Mutations in a minibinder against a flavin reductase

The target is flavin reductase (NADH) from Hyphomicrobiales.

Target sequence: MADARDLFRLGMRRVSGTVTVVTTTGPDGERRGVTATAFCSLSADPPSVLACINRETWVGQLAPVSGNFCINVLSADQQDVAEVFAGRAGLAAGERFGVGRWHQGASGAPVLEGALVSFDCRLDKAVDHATHVILIGAVIETVTEEDPGDALIYADGHFTRPAAPLPMAASA

Starting binder sequence: DKFKSGDPGENEEDHLEFLELLKKEVIAFTKKYLDAEENGTEKERKEEKKFYLERMEYAKKYLAEGIERLKKYLKENN

Predicted starting complex, target first:
Amino acid sequence: MADARDLFRLGMRRVSGTVTVVTTTGPDGERRGVTATAFCSLSADPPSVLACINRETWVGQLAPVSGNFCINVLSADQQDVAEVFAGRAGLAAGERFGVGRWHQGASGAPVLEGALVSFDCRLDKAVDHATHVILIGAVIETVTEEDPGDALIYADGHFTRPAAPLPMAASA
Amino acid sequence: DKFKSGDPGENEEDHLEFLELLKKEVIAFTKKYLDAEENGTEKERKEEKKFYLERMEYAKKYLAEGIERLKKYLKENN
Repeated sequence: MADARDLFRLGMRRVSGTVTVVTTTGPDGERRGVTATAFCSLSADPPSVLACINRETWVGQLAPVSGNFCINVLSADQQDVAEVFAGRAGLAAGERFGVGRWHQGASGAPVLEGALVSFDCRLDKAVDHATHVILIGAVIETVTEEDPGDALIYADGHFTRPAAPLPMAASA
Repeated sequence: DKFKSGDPGENEEDHLEFLELLKKEVIAFTKKYLDAEENGTEKERKEEKKFYLERMEYAKKYLAEGIERLKKYLKENN
């Protein structure tokens, strides 16, 4: 019989998530990043977002202290970036930034060129819960592409992109 | 849990690197706070003081946690 954790993990595999890379810049320009899907909008006034990051990652431990982070929402053609920052290439933390092109954002955090959108943040609050920290960010710059393409999606253990729009529902 | 963590595995060098980065970060934001106290507007001083105190609370917590992880590692590998 599956236990509560197994059922939770099975259920979460059915939930599609927009893929992000959450980045921070530490002392002496040390750059850290981690792939995450636990991102959402929080407020438009003031512009605010959050991400839930494992506390054992470099980002989860450093962003609350550094006070900067960027949520880089990936486009479908950036799966290689997602995989590297998920640890699948075996690269050391700083070497991962050799995949993709990055510039320093207004917060100091690395911003991914060509992302669907990036939310560059000054940390507002960090809330620890169990294995994770919730990074709540005041968005100091929203970086968009003029022609962004499709979002990168993670669902049921694999990367994909949005399906075609559904037909308009008939009025009841 | 959808992705394997992208960070290095558990070893002595990783624990020590975390503590070193944490130390450097405390130094960096303390310098920014002191600059704002000396050179900032009243608004900038208030904002940086709040930011500094919050960062220091996180730094104290994560230092304590980092030390505990290092202690556990050393007990299990010595």

All structures and effects on binding described here are computed predictions, not measurements.

The starting binder is the first working design. Its Tyr62 rests against target Gln61 and Pro64 and hydrogen-bonds to Asp128. With isoleucine in place of Tyr62, is binding predicted to drop?

Result: No, it is predicted to stay level, and the mutation is not kept. Isoleucine only grazes target Gln61 and Val65, but binder Tyr58 takes over the bond to Asp128, which may compensate.

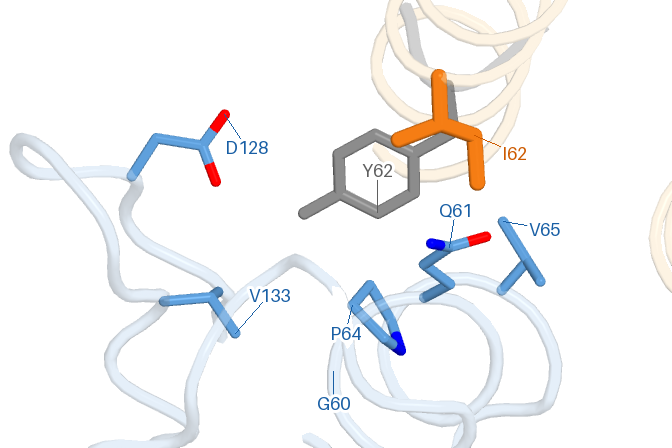
Isoleucine (orange) in place of Tyr62 (gray), with target residues including Gln61, Pro64 and Asp128 in blue. Each close-up shows one of several predicted models, with close polar atoms joined by dashes; some don't hold up in repeat predictions, and the text doesn't count them.

The next design has aspartate in place of the same Tyr62 and threonine in place of Asp1, which has no stable target contact. Is it affinity-enhancing, affinity-reducing or neutral?

Result: Neutral, as predicted, and neither mutation is kept. Both new residues make little or no contact, and binder Tyr58 again bonds to target Asp128, suggesting that the ring at position 62 is dispensable.

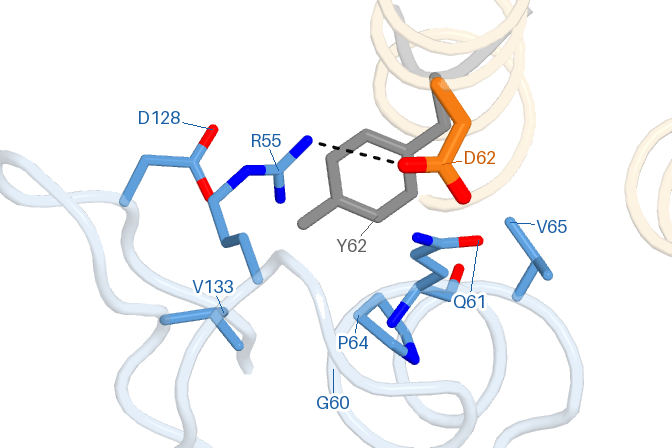
Aspartate in place of Tyr62, with target Gln61, Val65 and Asp128.

Binder loop residue Ser5 brushes target Thr57 and Ala86. How does tyrosine in place of Ser5 compare with the working design?

Result: Predicted binding is about the same, so serine stays. Tyrosine lies against target Val34 and Thr57, while binder Lys2 loses a backbone hydrogen bond to target Tyr154, perhaps an even trade.

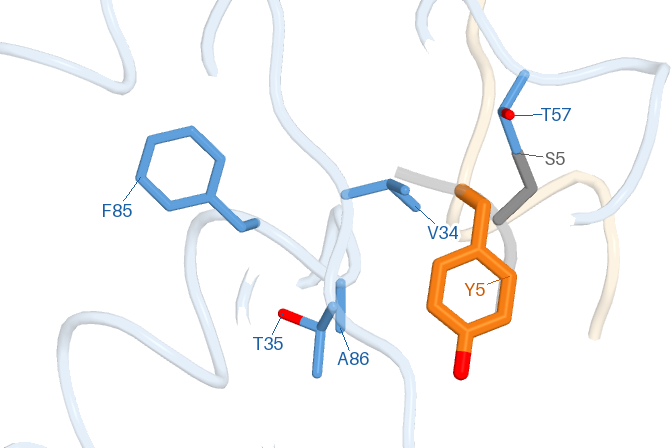
Tyrosine in place of Ser5, with target Val34, Thr57 and Ala86.

Is a design with aspartate in place of that lightly engaged Ser5 going to bind worse?

Result: No, it is expected to bind about equally, and is set aside. Aspartate also reaches target Val34. This position seems tolerant of both size and charge.

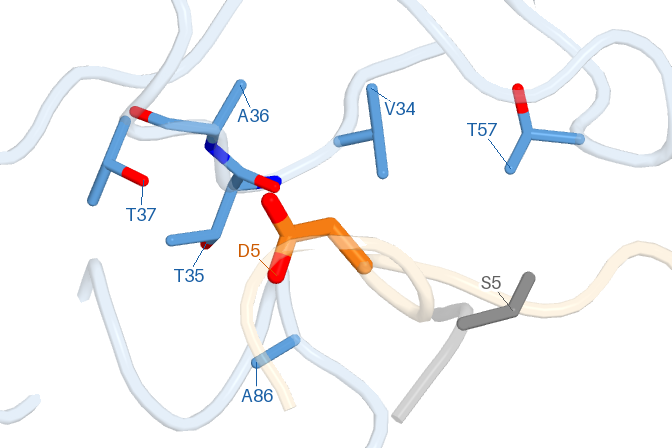
Aspartate in place of Ser5, with target Val34, Thr57 and Ala86.

Phe51, in the binder's second helix, touches target Gly67 and Arg122. What is the outcome of aspartate in place of Phe51?

Result: No meaningful shift is predicted, and phenylalanine stays. Aspartate makes no lasting contact, so the ring's contacts probably contribute little.

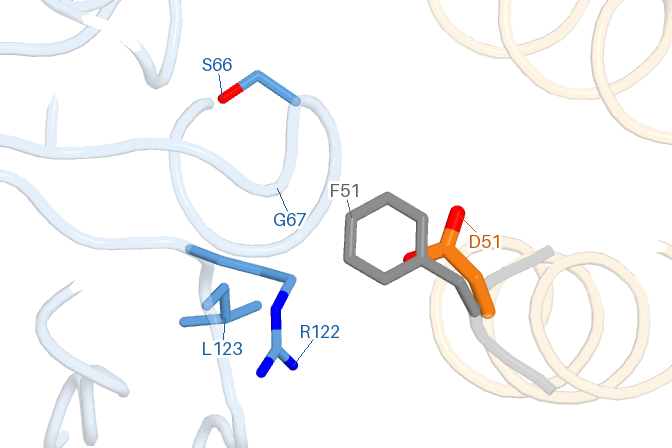
Aspartate in place of Phe51, with target Gly67 and Arg122.

Glu25, in the binder's first helix, lies against target Pro27, Val65 and Ser66. With phenylalanine in place of Glu25, is binding predicted to drop?

Result: No, it is predicted to rise, and this becomes the working design. The ring keeps those contacts and adds target Gly26, while binder Phe29, Arg55 and Tyr58 gain contacts nearby. This largely nonpolar patch probably suits a ring better than a carboxylate, which is costly to bury.

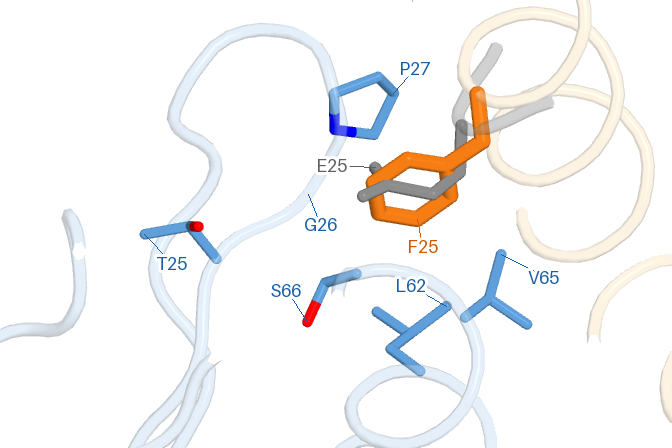
Phenylalanine in place of Glu25, with target Gly26, Pro27, Val65 and Ser66.

Binder Leu21, in the first helix, nestles among target Pro27, Glu30, Trp58 and Leu62. Does valine in place of Leu21, with methionine in place of the unengaged Asp1, enhance affinity, reduce it or leave it alone?

Result: Predicted affinity falls sharply, and both mutations are dropped. Valine reaches only target Pro27, and methionine finds no steady partner. Valine's shorter reach and poorer fit to helices are the likely cause, though the mutations are not tested separately.

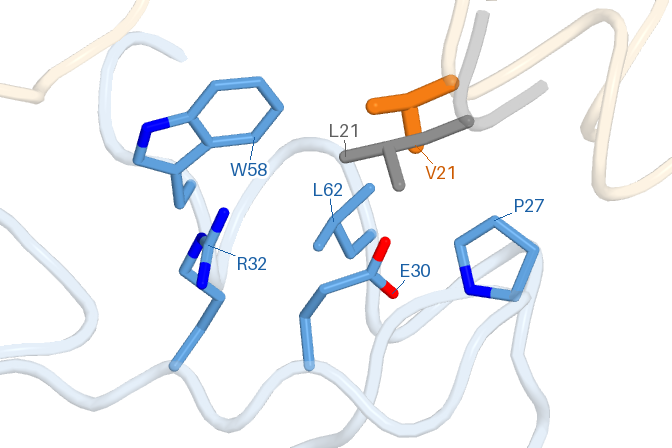
Valine in place of Leu21, with target Pro27, Glu30, Trp58 and Leu62.

Binder loop residue Phe3 contacts target Val19, Thr35, Thr37, Ala86, Tyr154 and Phe159. How does threonine in place of Phe3 compare with the working design?

Result: It is modelled to bind about as well, and is not adopted. Threonine holds none of those contacts, so the ring seems less important than its many neighbours suggest.

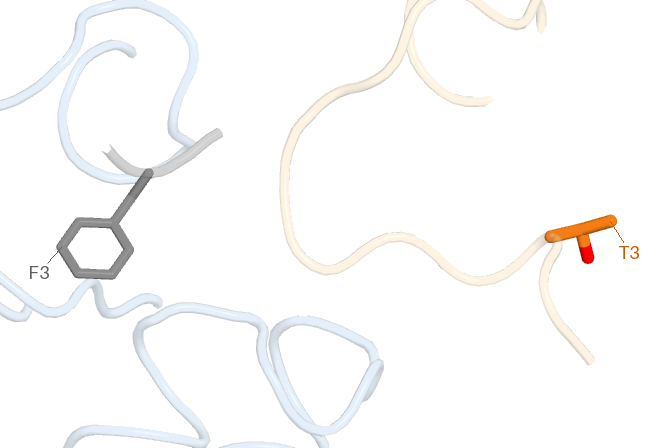
Threonine in place of Phe3, with the old binder overlaid on the new pose and no target residue near enough to draw.

Binder Lys24, in the first helix, touches target Pro27 and forms a salt bridge with Asp28. Will a design with tyrosine in place of Lys24 and alanine in place of Phe3 bind worse?

Result: Yes, far worse in the prediction, so it is discarded. Alanine has no stable contact, and tyrosine keeps target Pro27 but loses the salt bridge. Since threonine is tolerated at position 3, suspicion falls on position 24, although alanine may contribute.

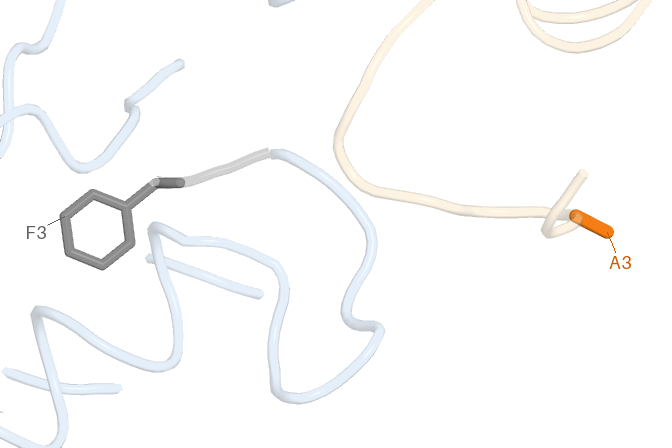
Alanine in place of Phe3, with the old binder overlaid on the new pose and no target residue near enough to draw.

Binder Glu17, in the first helix, pairs with target Arg32 and leans on Trp58. What is the outcome of phenylalanine in place of Glu17?

Result: A predicted reduction in binding, so glutamate stays. The ring still meets target Trp58, but the salt bridge goes, the binder shifts and its Phe3 loses contacts. The charge pair probably helps position the helix.

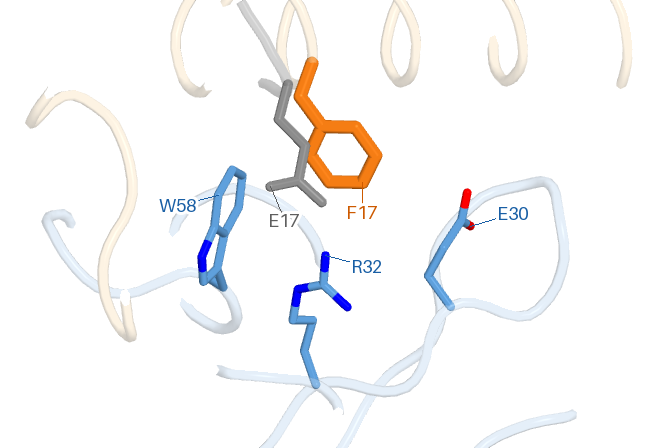
Phenylalanine in place of Glu17, with target Glu30, Arg32 and Trp58.

Assume the binder has isoleucine in place of Lys24, the partner of target Pro27 and Asp28. Is binding predicted to drop?

Result: Yes, it is predicted to drop, and lysine stays. Like tyrosine, isoleucine touches target Pro27 but cannot pair with Asp28, which supports a role for the positive charge.

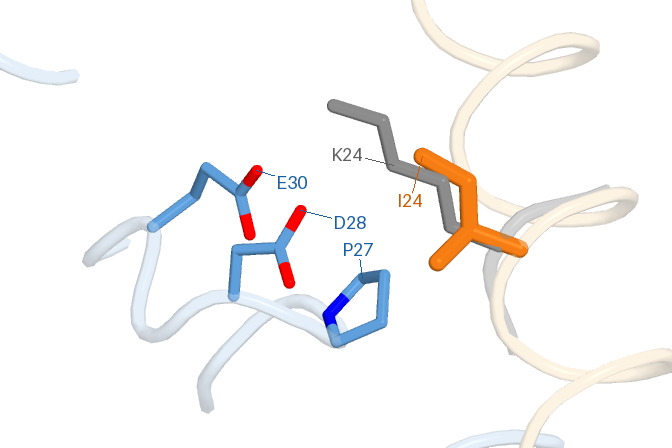
Isoleucine in place of Lys24, with target Pro27, Asp28 and Glu30.

Binder Phe25 covers target Gly26, Pro27, Val65 and Ser66, and binder Phe3 occupies the patch around target Tyr154. Is asparagine in place of Phe25, with aspartate in place of Phe3, affinity-enhancing, affinity-reducing or neutral?

Result: Affinity-reducing in the prediction, and neither is kept. Aspartate has no steady partner, asparagine retains only target Pro27 and Val65, and the binder shifts. This design alone cannot apportion the loss.

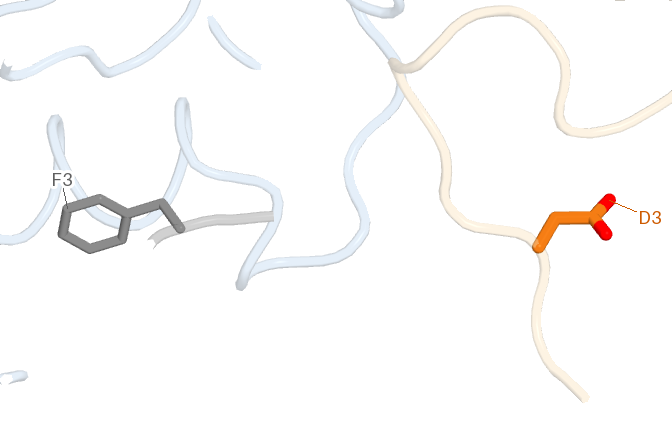
Aspartate in place of Phe3, with the old binder overlaid on the new pose and no target residue near enough to draw.

How does asparagine in place of Phe25, on its own, compare with the working design?

Result: It is predicted to bind more weakly, so phenylalanine stays. Contacts with target Gly26 and Ser66 disappear. Both glutamate and asparagine trail phenylalanine here, suggesting a preference for a large nonpolar side chain.

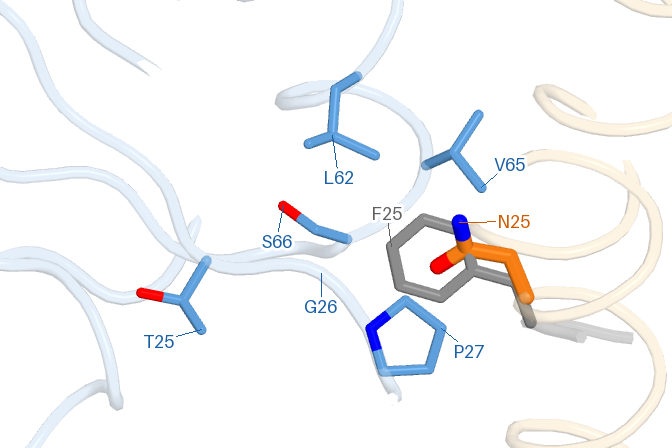
Asparagine in place of Phe25, with target Gly26, Pro27, Val65 and Ser66.

Binder loop residue Gly6 just skims target Arg96. Will a design with phenylalanine in place of Gly6 bind worse?

Result: Yes, predicted binding is worse, and glycine stays. The ring meets target Thr35 and Ala86, while binder Phe3 loses target Thr35, Thr37 and Tyr154. Because those contacts appear dispensable, lost loop flexibility may be the better explanation.

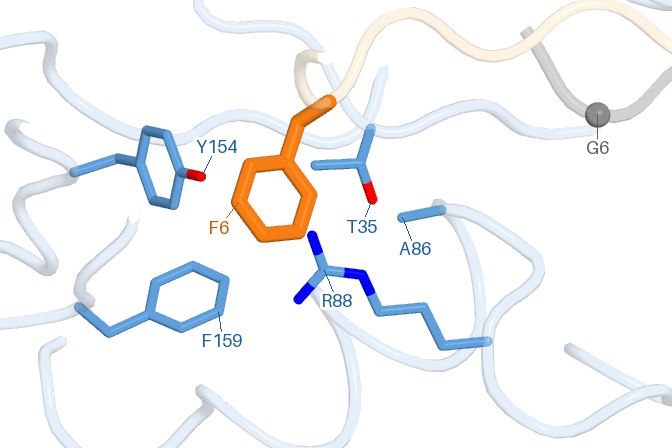
Phenylalanine in place of Gly6, with the old binder overlaid on the new pose beside target Thr35, Ala86 and Tyr154.

What is the outcome of phenylalanine in place of Leu21, the binder residue amid target Pro27, Glu30, Trp58 and Leu62?

Result: No meaningful shift in predicted binding, so leucine stays. The ring preserves those contacts and adds target Arg32. Set beside valine, this suggests that leucine's reach is enough and extra bulk adds little.

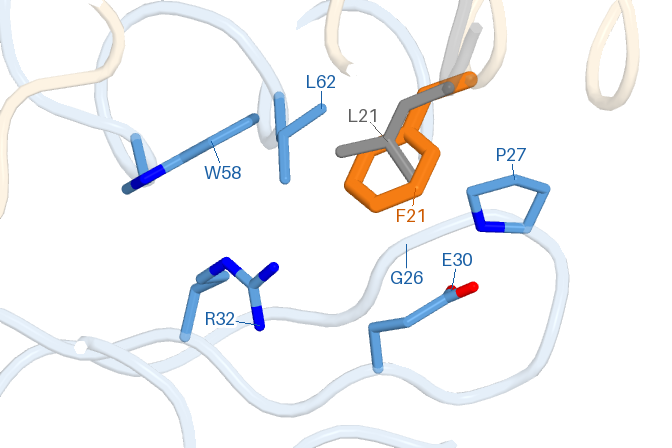
Phenylalanine in place of Leu21, with target Pro27, Arg32, Trp58 and Leu62.

Binder loop residue Asp7 touches target Trp58 and pairs with Arg96. Binder Arg55, in the second helix, hydrogen-bonds to the target backbone at Pro64 and Val65 and touches Gly67. With leucine in place of Asp7 and methionine in place of Arg55, is binding predicted to drop?

Result: Yes, it is predicted to drop steeply, and both are discarded. The binder cannot be placed reliably, so no new contacts explain the result. Losing either set of polar interactions could matter.

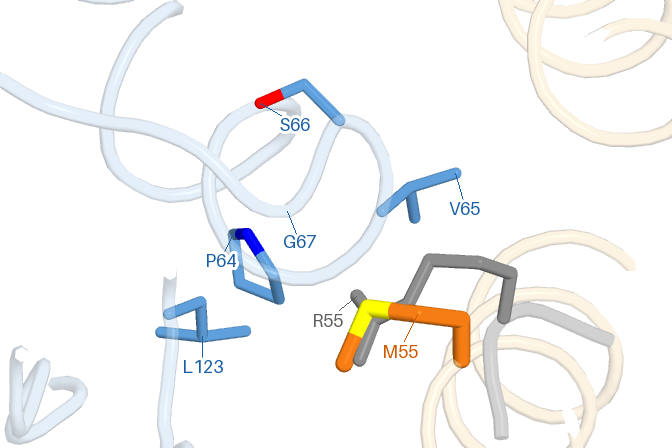
Methionine in place of binder Arg55, with target Pro64, Val65 and Gly67.

Another design has tyrosine in place of Asp7, the partner of target Trp58 and Arg96, and glycine in place of the unengaged Asp1. Is it affinity-enhancing, affinity-reducing or neutral?

Result: Affinity-enhancing in the prediction, and both mutations enter the working design. Tyrosine settles against target Glu56 and Thr57, and binder Glu65 gains a hydrogen bond to target Gln61. Glycine makes no stable contact. The new packing may outweigh the lost salt bridge, but neither mutation is tested alone.

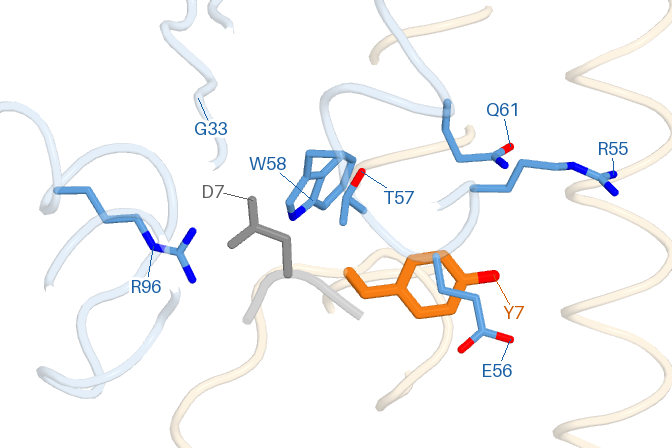
Tyrosine in place of Asp7, with target Glu56, Thr57, Trp58 and Arg96.

Binder Phe18, in the first helix, presses against target Trp58, Gln61 and Leu62. How does leucine in place of Phe18 compare with the working design?

Result: It is predicted to bind more tightly, and is carried forward. Leucine keeps target Trp58 and Gln61 but loses Leu62, and binder Glu65 loses its new hydrogen bond. The contacts do not explain the gain; a smaller side chain may simply fit more easily.

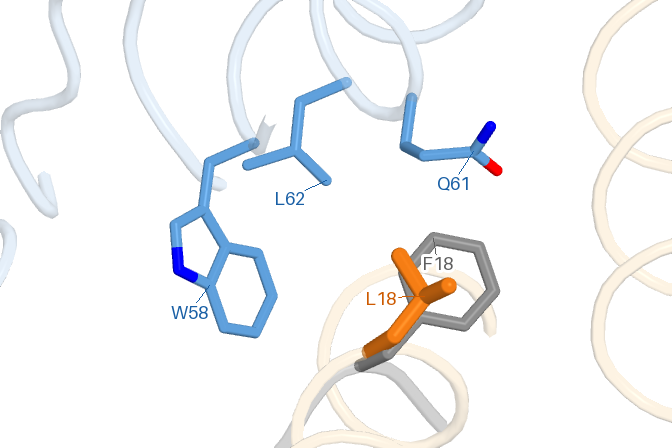
Leucine in place of Phe18, with target Trp58, Gln61 and Leu62.

The best design overall has glycine in place of Asp1, tyrosine in place of Asp7, leucine in place of Phe18 and phenylalanine in place of Glu25. Its predicted binding is far better than the starting binder's, and its interface is modelled with confidence.

Final sequence: GKFKSGYPGENEEDHLELLELLKKFVIAFTKKYLDAEENGTEKERKEEKKFYLERMEYAKKYLAEGIERLKKYLKENN

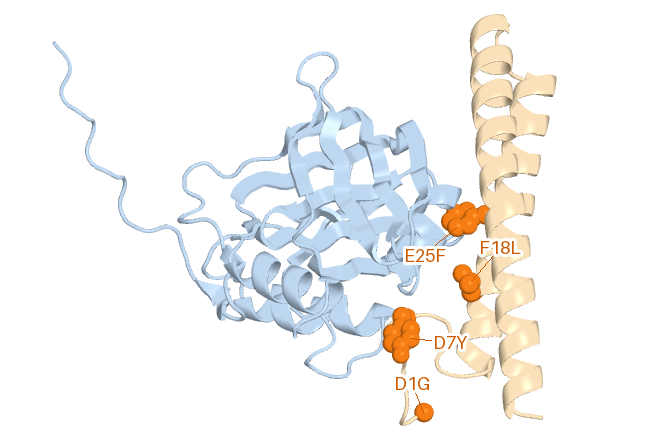
The final complex, with the target pale blue, the binder pale orange and side chains that differ from the start as orange spheres.

What does this target want from a binder? The predictions favor a nonpolar face on the first helix, laid across target Pro27, Trp58, Leu62 and Val65: leucine at binder position 18, leucine or phenylalanine at 21, and phenylalanine at 25. Alongside it, they favor salt bridges from binder Glu17 to target Arg32 and from binder Lys24 to target Asp28. Elsewhere in the binder, they favor Tyr7 together with Gly1, and retaining Arg55 is prudent, while positions 3, 5, 51 and 62 tolerate some substitution.

The predictions disfavor hydrophobic replacements for those two salt-bridging residues, a polar side chain at binder position 25, a bulky ring at 6 and, probably, a short branched side chain at 21.